Designing a nanobody against a Tox-MPTase4 domain-containing protein

The target is a Tox-MPTase4 domain-containing protein from Alphaproteobacteria, possibly just one domain of it.

Target sequence: MGYKMKSSVAKIIIENGLVEKKALPPGIQGVTYNDGTIAIDKNLSPVQQKIALSHERVHRDQILRGDLSYDDENIYWKGKKYPRKNMKEGFPKLEWEAEAYKKQSKK

Starting nanobody, numbered sequentially along the chain: QVQLQESGGGLVQPGGSLRLSCAASGFTISDYVLRWYRQAPGEEREFVAFISNRGNIINYADSVKGRFTISRDNGKNTLYLQMNSLKPEDTAVYFCVAQKDTSPRSWGQGTQVTVSS

Predicted structure:
Amino acid sequence: MGYKMKSSVAKIIIENGLVEKKALPPGIQGVTYNDGTIAIDKNLSPVQQKIALSHERVHRDQILRGDLSYDDENIYWKGKKYPRKNMKEGFPKLEWEAEAYKKQSKK
Amino acid sequence: QVQLQESGGGLVQPGGSLRLSCAASGFTISDYVLRWYRQAPGEEREFVAFISNRGNIINYADSVKGRFTISRDNGKNTLYLQMNSLKPEDTAVYFCVAQKDTSPRSWGQGTQVTVSS
């Protein structure tokens, strides 16, 4: 999951008002911003874009209800700060990602 | 600094309506996402409603959908919650919350809403 602050170059798009397709950094298929907008990597296949969007919509729900937020250095989950530098994949099933993988794409 | 003050709470009969206001001072709300939370005695704080800084993204807890409406008036620097068809289960202290990106959230002091016959 990637993140970009609203004041960066990211655009808010009014297709559904909520989703933009654009080039994203390597390894980032989608990102949900703290205001609830979503960007999906335009270089994914249409099928992969749909899956990524499904995943990011779960993160949007988490953000909108106030459980999730993040900046370039940290992820904030349910009031706790998790520095991104400590998120070497290995470990683990991050709670916010586990919900997203469980709920994403039922097709 | 960032300060939020709720008002408009009170005692109302089931089926009634109340409009909560949350006046902001020390900042302008235009760049902030805004939320309402509520907390009943002995329970955890519960999300109620969200509105984005531009007002184009809105979300509600399932328990209030169709009955509550969140809105903002950036010109008056104020957040609102229109509560219709109130039920005893809506009895709680209601808090407004403002957040810009990942800054620490600013919480209001809360306003009591009591729904009882």
């Amino acid at each position: 999951m990637g993140y970009k602050m609203k004041s960066s170059v990211a655009k808010i798009i009014i297709e559904n008002g909520l989703v933009e397709k654009k080039a994203l950094p390597p390894g980032i298929q989608g990102v949900t911003y703290n205001d609830g907008t979503i960007a999906i990597d335009k270089n994914l296949s249409p099928v992969q874009q749909k899956i990524a969007l499904s995943h990011e919509r779960v993160h949007r729900d988490q953000i909108l209800r106030g459980d999730l937020s993040y900046d370039d250095e940290n992820i904030y989950w349910k009031g706790k700060k998790y520095p991104r530098k400590n998120m070497k994949e290995g470990f683990p099933k991050l709670e916010w990602e586990a919900e997203a993988y469980k709920k994403q794409s039922k097709k | 600094q960032v300060q939020l003050q709720e008002s408009g709470g009170g005692l109302v009969q089931p089926g009634g309506s109340l409009r909560l206001s949350c006046a902001a001072s020390g900042f302008t709300i235009s760049d902030y996402v805004l939320r309402w939370y509520r907390q009943a005695p002995g329970e955890e704080r519960e999300f109620v409603a969200f509105i984005s800084n531009r007002g184009n993204i809105i979300n509600y807890a399932d328990s209030v959908k169709g009955r509550f409406t969140i809105s903002r008036d950036n010109g008056k620097n104020t957040l609102y919650l229109q509560m219709n068809s109130l039920k005893p289960e809506d009895t709680a202290v209601y808090f407004c919350v403002a957040q810009k990106d990942t800054s620490p959230r600013s919480w209001g002091q809360g306003t009591q809403v009591t729904v009882s016959s």

Every structure and outcome described here is a computational prediction, and none has been measured.

What does Gln99Asp + Thr102Ser do to the starting nanobody? In its CDR3 loop, Gln99 grazes the target's Ser69, while Thr102 rests against Tyr70, Asp71 and Tyr76. The pair is predicted to destabilize the complex, and the variant has no reliable pose. Extra negative charge near an acidic stretch of the target could be responsible, as could the loss of threonine's methyl group.

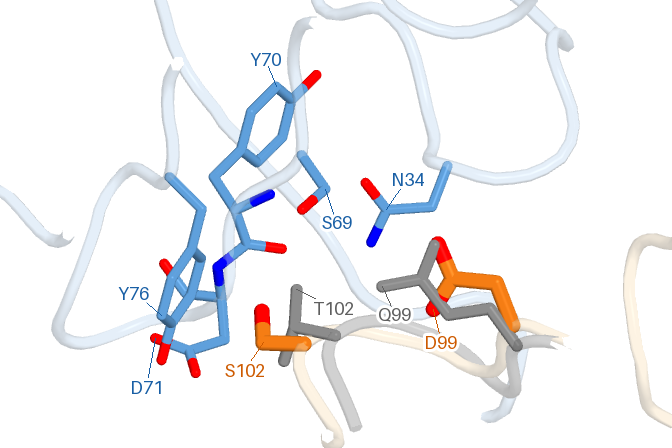
Gln99Asp + Thr102Ser laid onto the earlier pose near target Ser69, Tyr70, Asp71 and Tyr76, with old side chains gray, new ones orange and target residues blue. Here and below, any dashes link polar atoms that lie close in one sampled model; some don't hold up in repeat predictions, and the text doesn't count them.

How does Phe50Val fare? This CDR2 phenylalanine lies against the target's Leu64. The variant comes out behind in the prediction, with its placement uncertain. Valine is hydrophobic too, but probably too short to cover the leucine as the ring does.

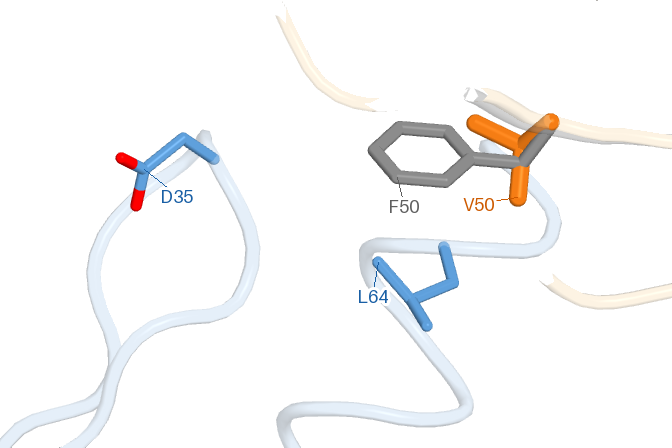
Phe50Val laid onto the earlier pose, beside target Asp35 and Leu64.

What about Ile57Val, also in CDR2? The isoleucine contacts target Gly36, Thr37 and Leu64. Predicted stability is essentially unchanged, and the starting design remains the incumbent, the best so far. Valine keeps Gly36 and Leu64 and trades Thr37 for Leu18, so either branched side chain seems to serve.

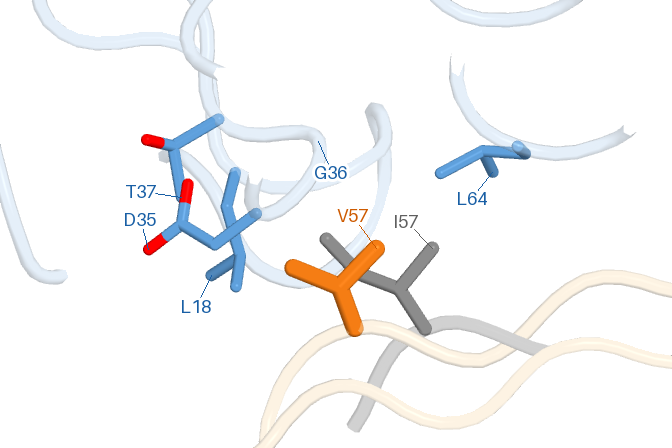
Ile57Val with target Leu18, Gly36, Thr37 and Leu64.

Does Lys100Ser matter, when this CDR3 lysine has no steady contact with the target? The substitution is computed to be favorable, and the variant becomes the incumbent. The backbone of Ser100 hydrogen-bonds to target Asn34, and the pose shifts. Binder Val33 gains contact with Asn34, Phe47 meets Gly66, and Tyr37 moves its hydrogen bond from the backbone of Arg65 to that of Gly66. Binder Arg35 lets go of the Leu64 backbone, and Ile57 leaves Thr37. Since the new bond at position 100 uses the main chain, a small side chain may simply let the loop settle.

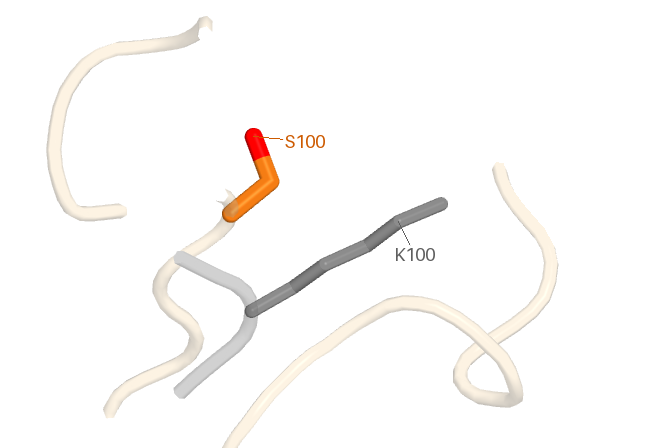
Lys100Ser, with no target residue close enough to be drawn.

What follows from Asn53Tyr + Gln99Phe? Asn53, in CDR2, only brushes target Asp35. Gln99 now sits against Ser69 and hydrogen-bonds to both that serine and the backbone of Tyr70. This variant falls behind the incumbent in the prediction and yields no dependable pose. Phenylalanine cannot make glutamine's side-chain hydrogen bonds, a plausible cause, although the tyrosine may contribute.

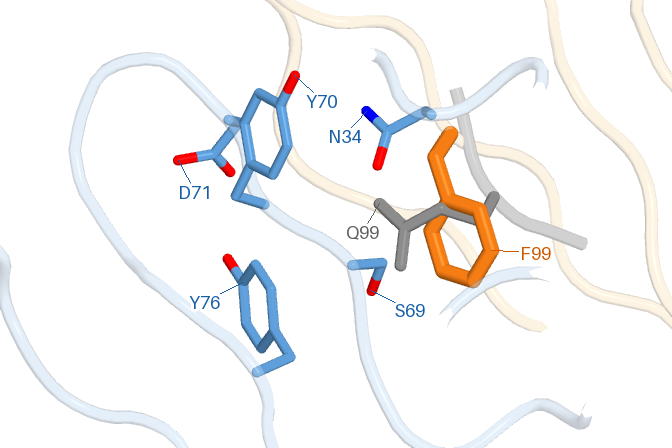
Gln99Phe with target Ser69, Tyr70 and their neighbors.

What happens with Phe50Glu? In the incumbent, the ring touches target Asp35 as well as Leu64. The substitution is predicted to destabilize the complex severely, leaving no trustworthy pose. A carboxylate is likely a poor partner for both a nonpolar leucine and a negative aspartate.

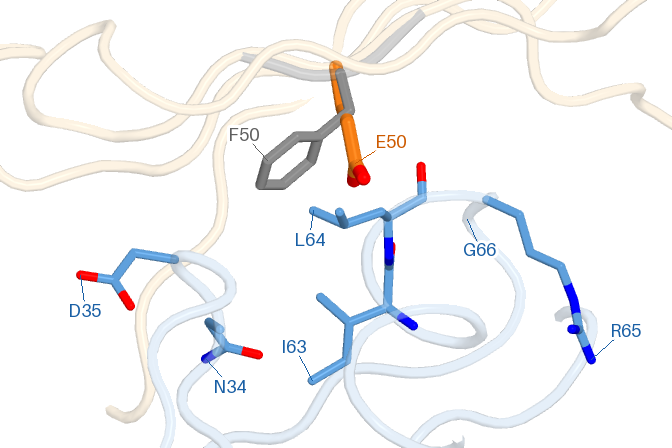
Phe50Glu laid onto the earlier pose, near target Asp35 and Leu64.

How does Val33Thr + Asn59Leu compare? Val33, in CDR1, nestles against target Asn34 and Asp35, while Asn59, in CDR2, contacts Leu64 and hydrogen-bonds to its backbone. The combination is computed to be strongly unfavorable, and the variant cannot be placed with confidence. Leucine gives up the hydrogen-bonding amide, and threonine puts a hydroxyl where a methyl was. Either change could account for the loss.

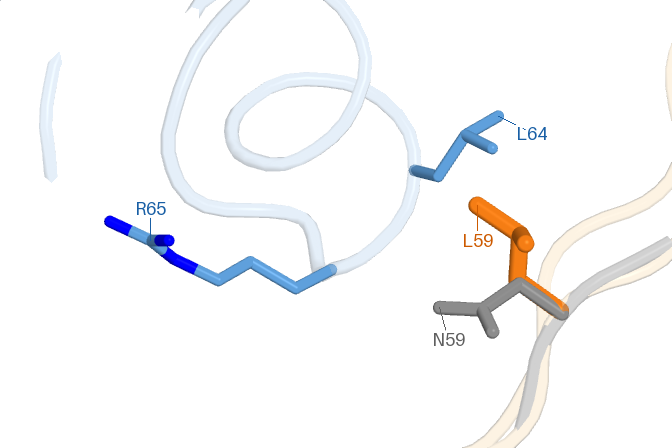
Asn59Leu laid onto the earlier pose, beside target Leu64 and Arg65.

And Phe50Ile + Ile57Val? Phe50 covers target Asp35 and Leu64, and Ile57 now touches Leu18, Gly36 and Leu64. The prediction puts this variant far behind, without a settled pose. Ile57Val alone made little difference in the starting design, so suspicion falls on the missing ring, though trimming both neighbors of Leu64 may compound the effect.

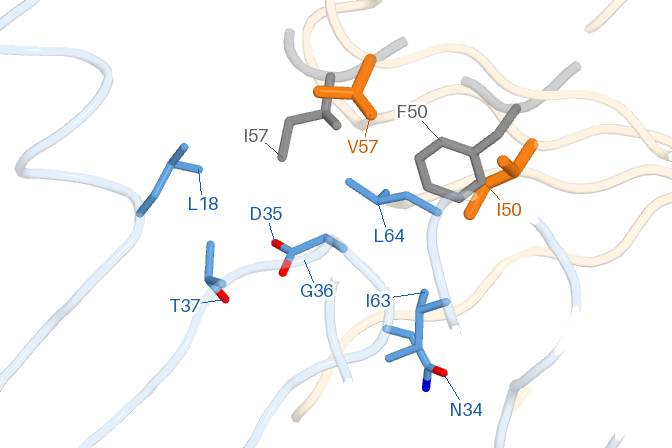
Phe50Ile + Ile57Val with target Leu18, Asp35, Gly36 and Leu64.

What does the charge reversal Arg35Glu do? This CDR1 arginine hydrogen-bonds to the backbone of target Ile63 and leans on Gly66. A large destabilization is predicted, and no reliable pose emerges. Ile63 lies near the end of a helix, where exposed carbonyl oxygens typically welcome a positive hydrogen-bond donor. Glutamate, shorter and negative, presumably cannot fill that role.

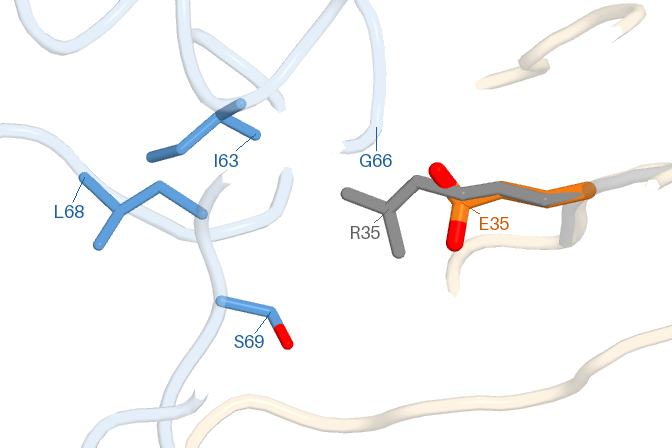
Arg35Glu laid onto the earlier pose, near target Ile63, Gly66 and Leu68.

How does Phe50Val behave now that the binder carries Ser100? The ring it replaces spans target Asp35 and Leu64. This time the variant comes out far behind in the prediction, again with no convincing pose. The shifted arrangement may depend even more on a broad side chain here.

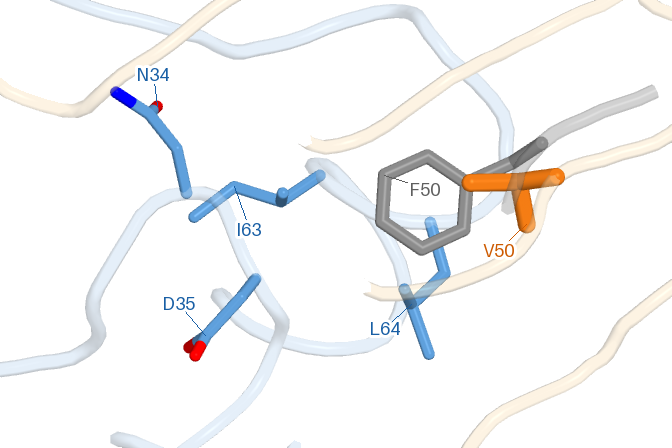
Phe50Val with target Asn34, Asp35, Ile63 and Leu64.

What comes of Asn53Trp + Thr102Asp? Asn53 has only glancing contact with target Asp35, and Thr102 now lies against Asp72. Together the substitutions are computed to be unfavorable. Trp53 does settle against Asn34 and Asp35, hydrogen-bonding to the latter, but Asp102 brings its negative charge close to Asp72. Repulsion may outweigh the new contacts, although neither substitution is tested alone.

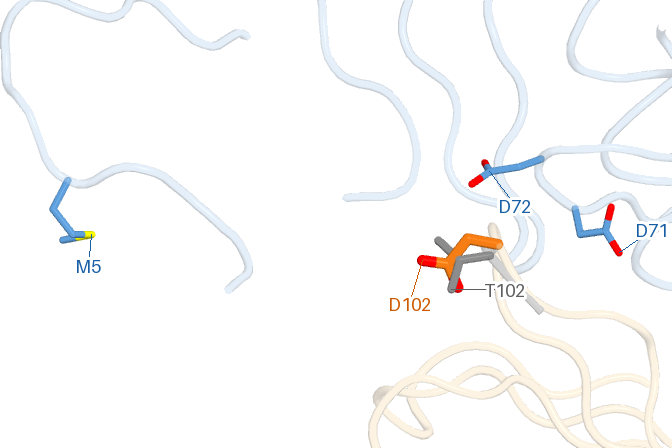
Thr102Asp with target Met5, Asp71 and Asp72.

Where does Arg105Gln lead? This CDR3 arginine, which contacted target Gly66 in the starting design, now rests on Tyr76. The substitution is predicted to stabilize the complex and is carried forward. Gln105 keeps the Tyr76 contact and adds a hydrogen bond to Ser69, while binder Asp101 gains one to the backbone of Asn34. The shorter, neutral amide seems better matched to the serine's hydroxyl.

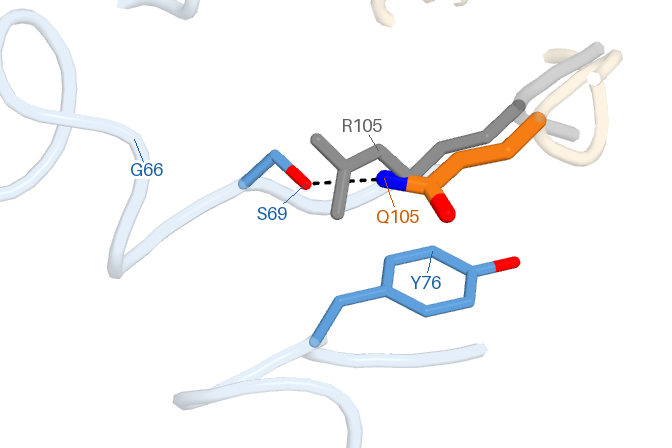
Arg105Gln with target Gly66, Ser69 and Tyr76.

What is the effect of Phe50Val + Ser52Pro in CDR2? Both original residues touch target Asp35, and Phe50 also meets Leu64. The variant is computed to be highly unfavorable, and its pose is unresolved. Phe50Val alone was very costly in the previous incumbent and could explain this, so little can be concluded about the proline.

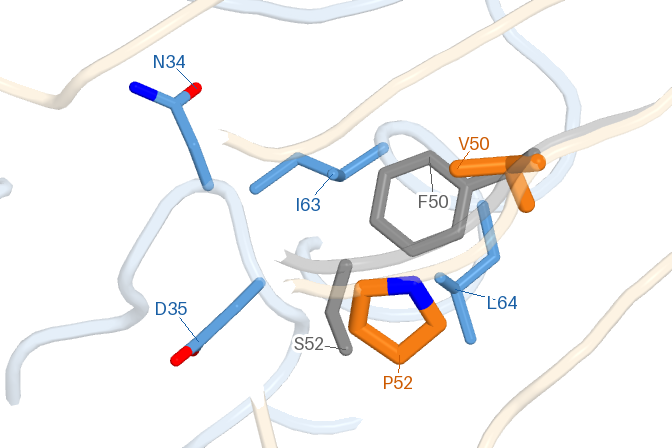
Phe50Val + Ser52Pro with target Asn34, Asp35, Ile63 and Leu64.

What about Ser100His, at the serine whose backbone bonds to target Asn34? The variant comes out behind in the prediction. His100 only skims Asn34, Tyr70 and Asp71. Its backbone bond is gone, as is the one from binder Asp101 to the Asn34 backbone. With serine ahead of both lysine and histidine, small size appears to help this loop lie against the target.

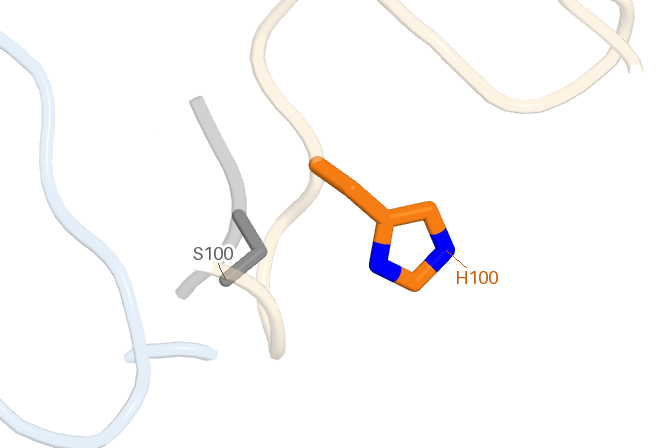
Ser100His, with no target residue near enough to be shown.

How does Thr102His + Ser103Leu fare in CDR3? Thr102 sits against target Asp72, and Ser103 hardly reaches Asp71. The pair comes out ahead in the prediction, giving a new incumbent. His102 stays against Asp72 and hydrogen-bonds to it, with a further bond between their backbones, while Leu103 remains marginal. The contacts point to histidine, which can donate a hydrogen bond to a carboxylate, but its share of the gain is not isolated.

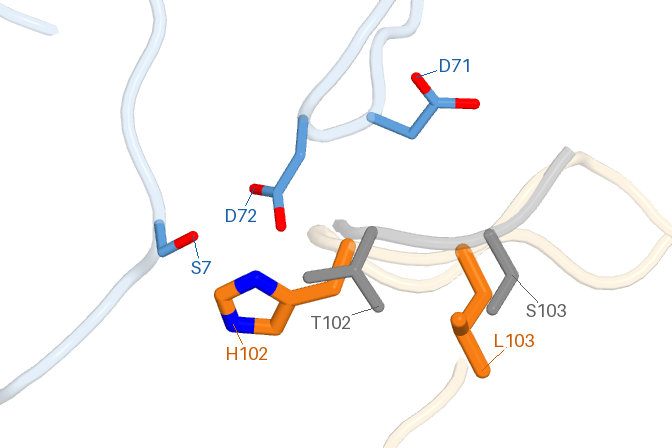
Thr102His + Ser103Leu with target Ser7, Asp71 and Asp72.

Does Leu103Phe make a difference? The leucine just grazes target Asp71. The prediction is about level, so the incumbent keeps Leu103. Phenylalanine makes the same faint contact, suggesting that this position lies at the fringe of the interface.

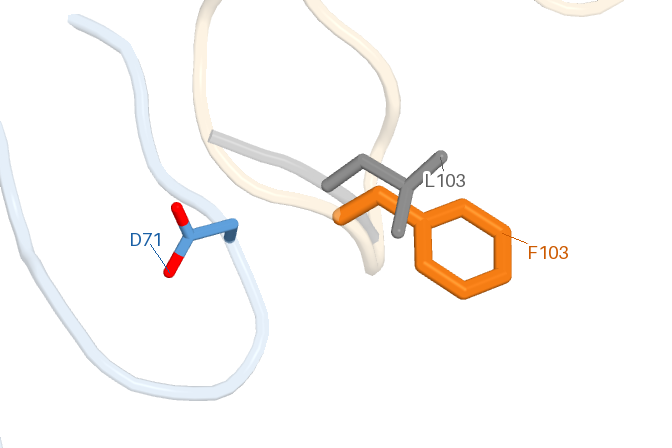
Leu103Phe beside target Asp71.

What does Pro104Leu do next door? This CDR3 proline touches target Asp71 and Tyr76 only lightly. The substitution is predicted to destabilize the complex greatly. Leu104 brushes the same residues and Asn74, while binder Arg35 loses a hydrogen bond it has by now formed with the backbone of target Leu68. The leucine's own contacts do not explain so large a loss. Proline restricts the backbone and may hold the loop in shape.

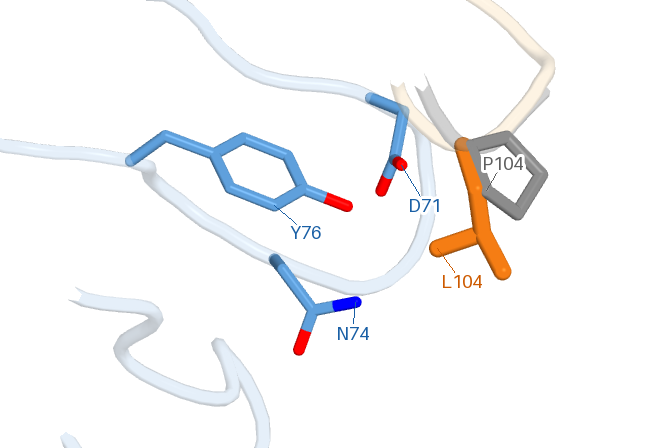
Pro104Leu with target Asp71, Asn74 and Tyr76.

The best design overall therefore carries Lys100Ser + Thr102His + Ser103Leu + Arg105Gln, all in CDR3. It comes out far ahead of the starting nanobody in the prediction, although its modelled interface is only moderately confident.

Final sequence: QVQLQESGGGLVQPGGSLRLSCAASGFTISDYVLRWYRQAPGEEREFVAFISNRGNIINYADSVKGRFTISRDNGKNTLYLQMNSLKPEDTAVYFCVAQSDHLPQSWGQGTQVTVSS

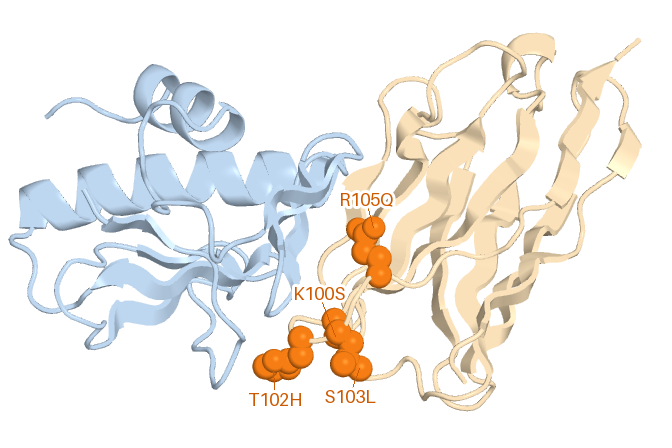
The final complex, with the target pale blue, the binder pale orange and the side chains that differ from the start shown as orange spheres.

So what does this target want from a binder? Around its Leu64, the predictions favor hydrophobic cover from a broad ring at binder position 50, phenylalanine outdoing every replacement tried, and from isoleucine or valine at 57. They favor a long, positive donor, Arg35, for the backbone of target Ile63 and Leu68. Binder Tyr37 and Phe47, never varied, add framework contacts around target Arg65 and Gly66. Binder Val33, against target Asn34 and Asp35, and Asn59, bonded to the Leu64 backbone, seem worth keeping, though they were only changed together.

In CDR3, the predictions favor well-placed hydrogen bonds: glutamines at 99 and 105 for target Ser69, a small Ser100 beside Asp101 for target Asn34, and probably histidine at 102 for target Asp72. Pro104 is preferred despite its slight contact, while position 103 accepts leucine or phenylalanine. The changes to avoid, by these predictions, are shrinking Phe50, enlarging Ser100, replacing Pro104 with leucine, and putting an acid at binder position 35 or 50 or, on weaker evidence, at 99 or 102.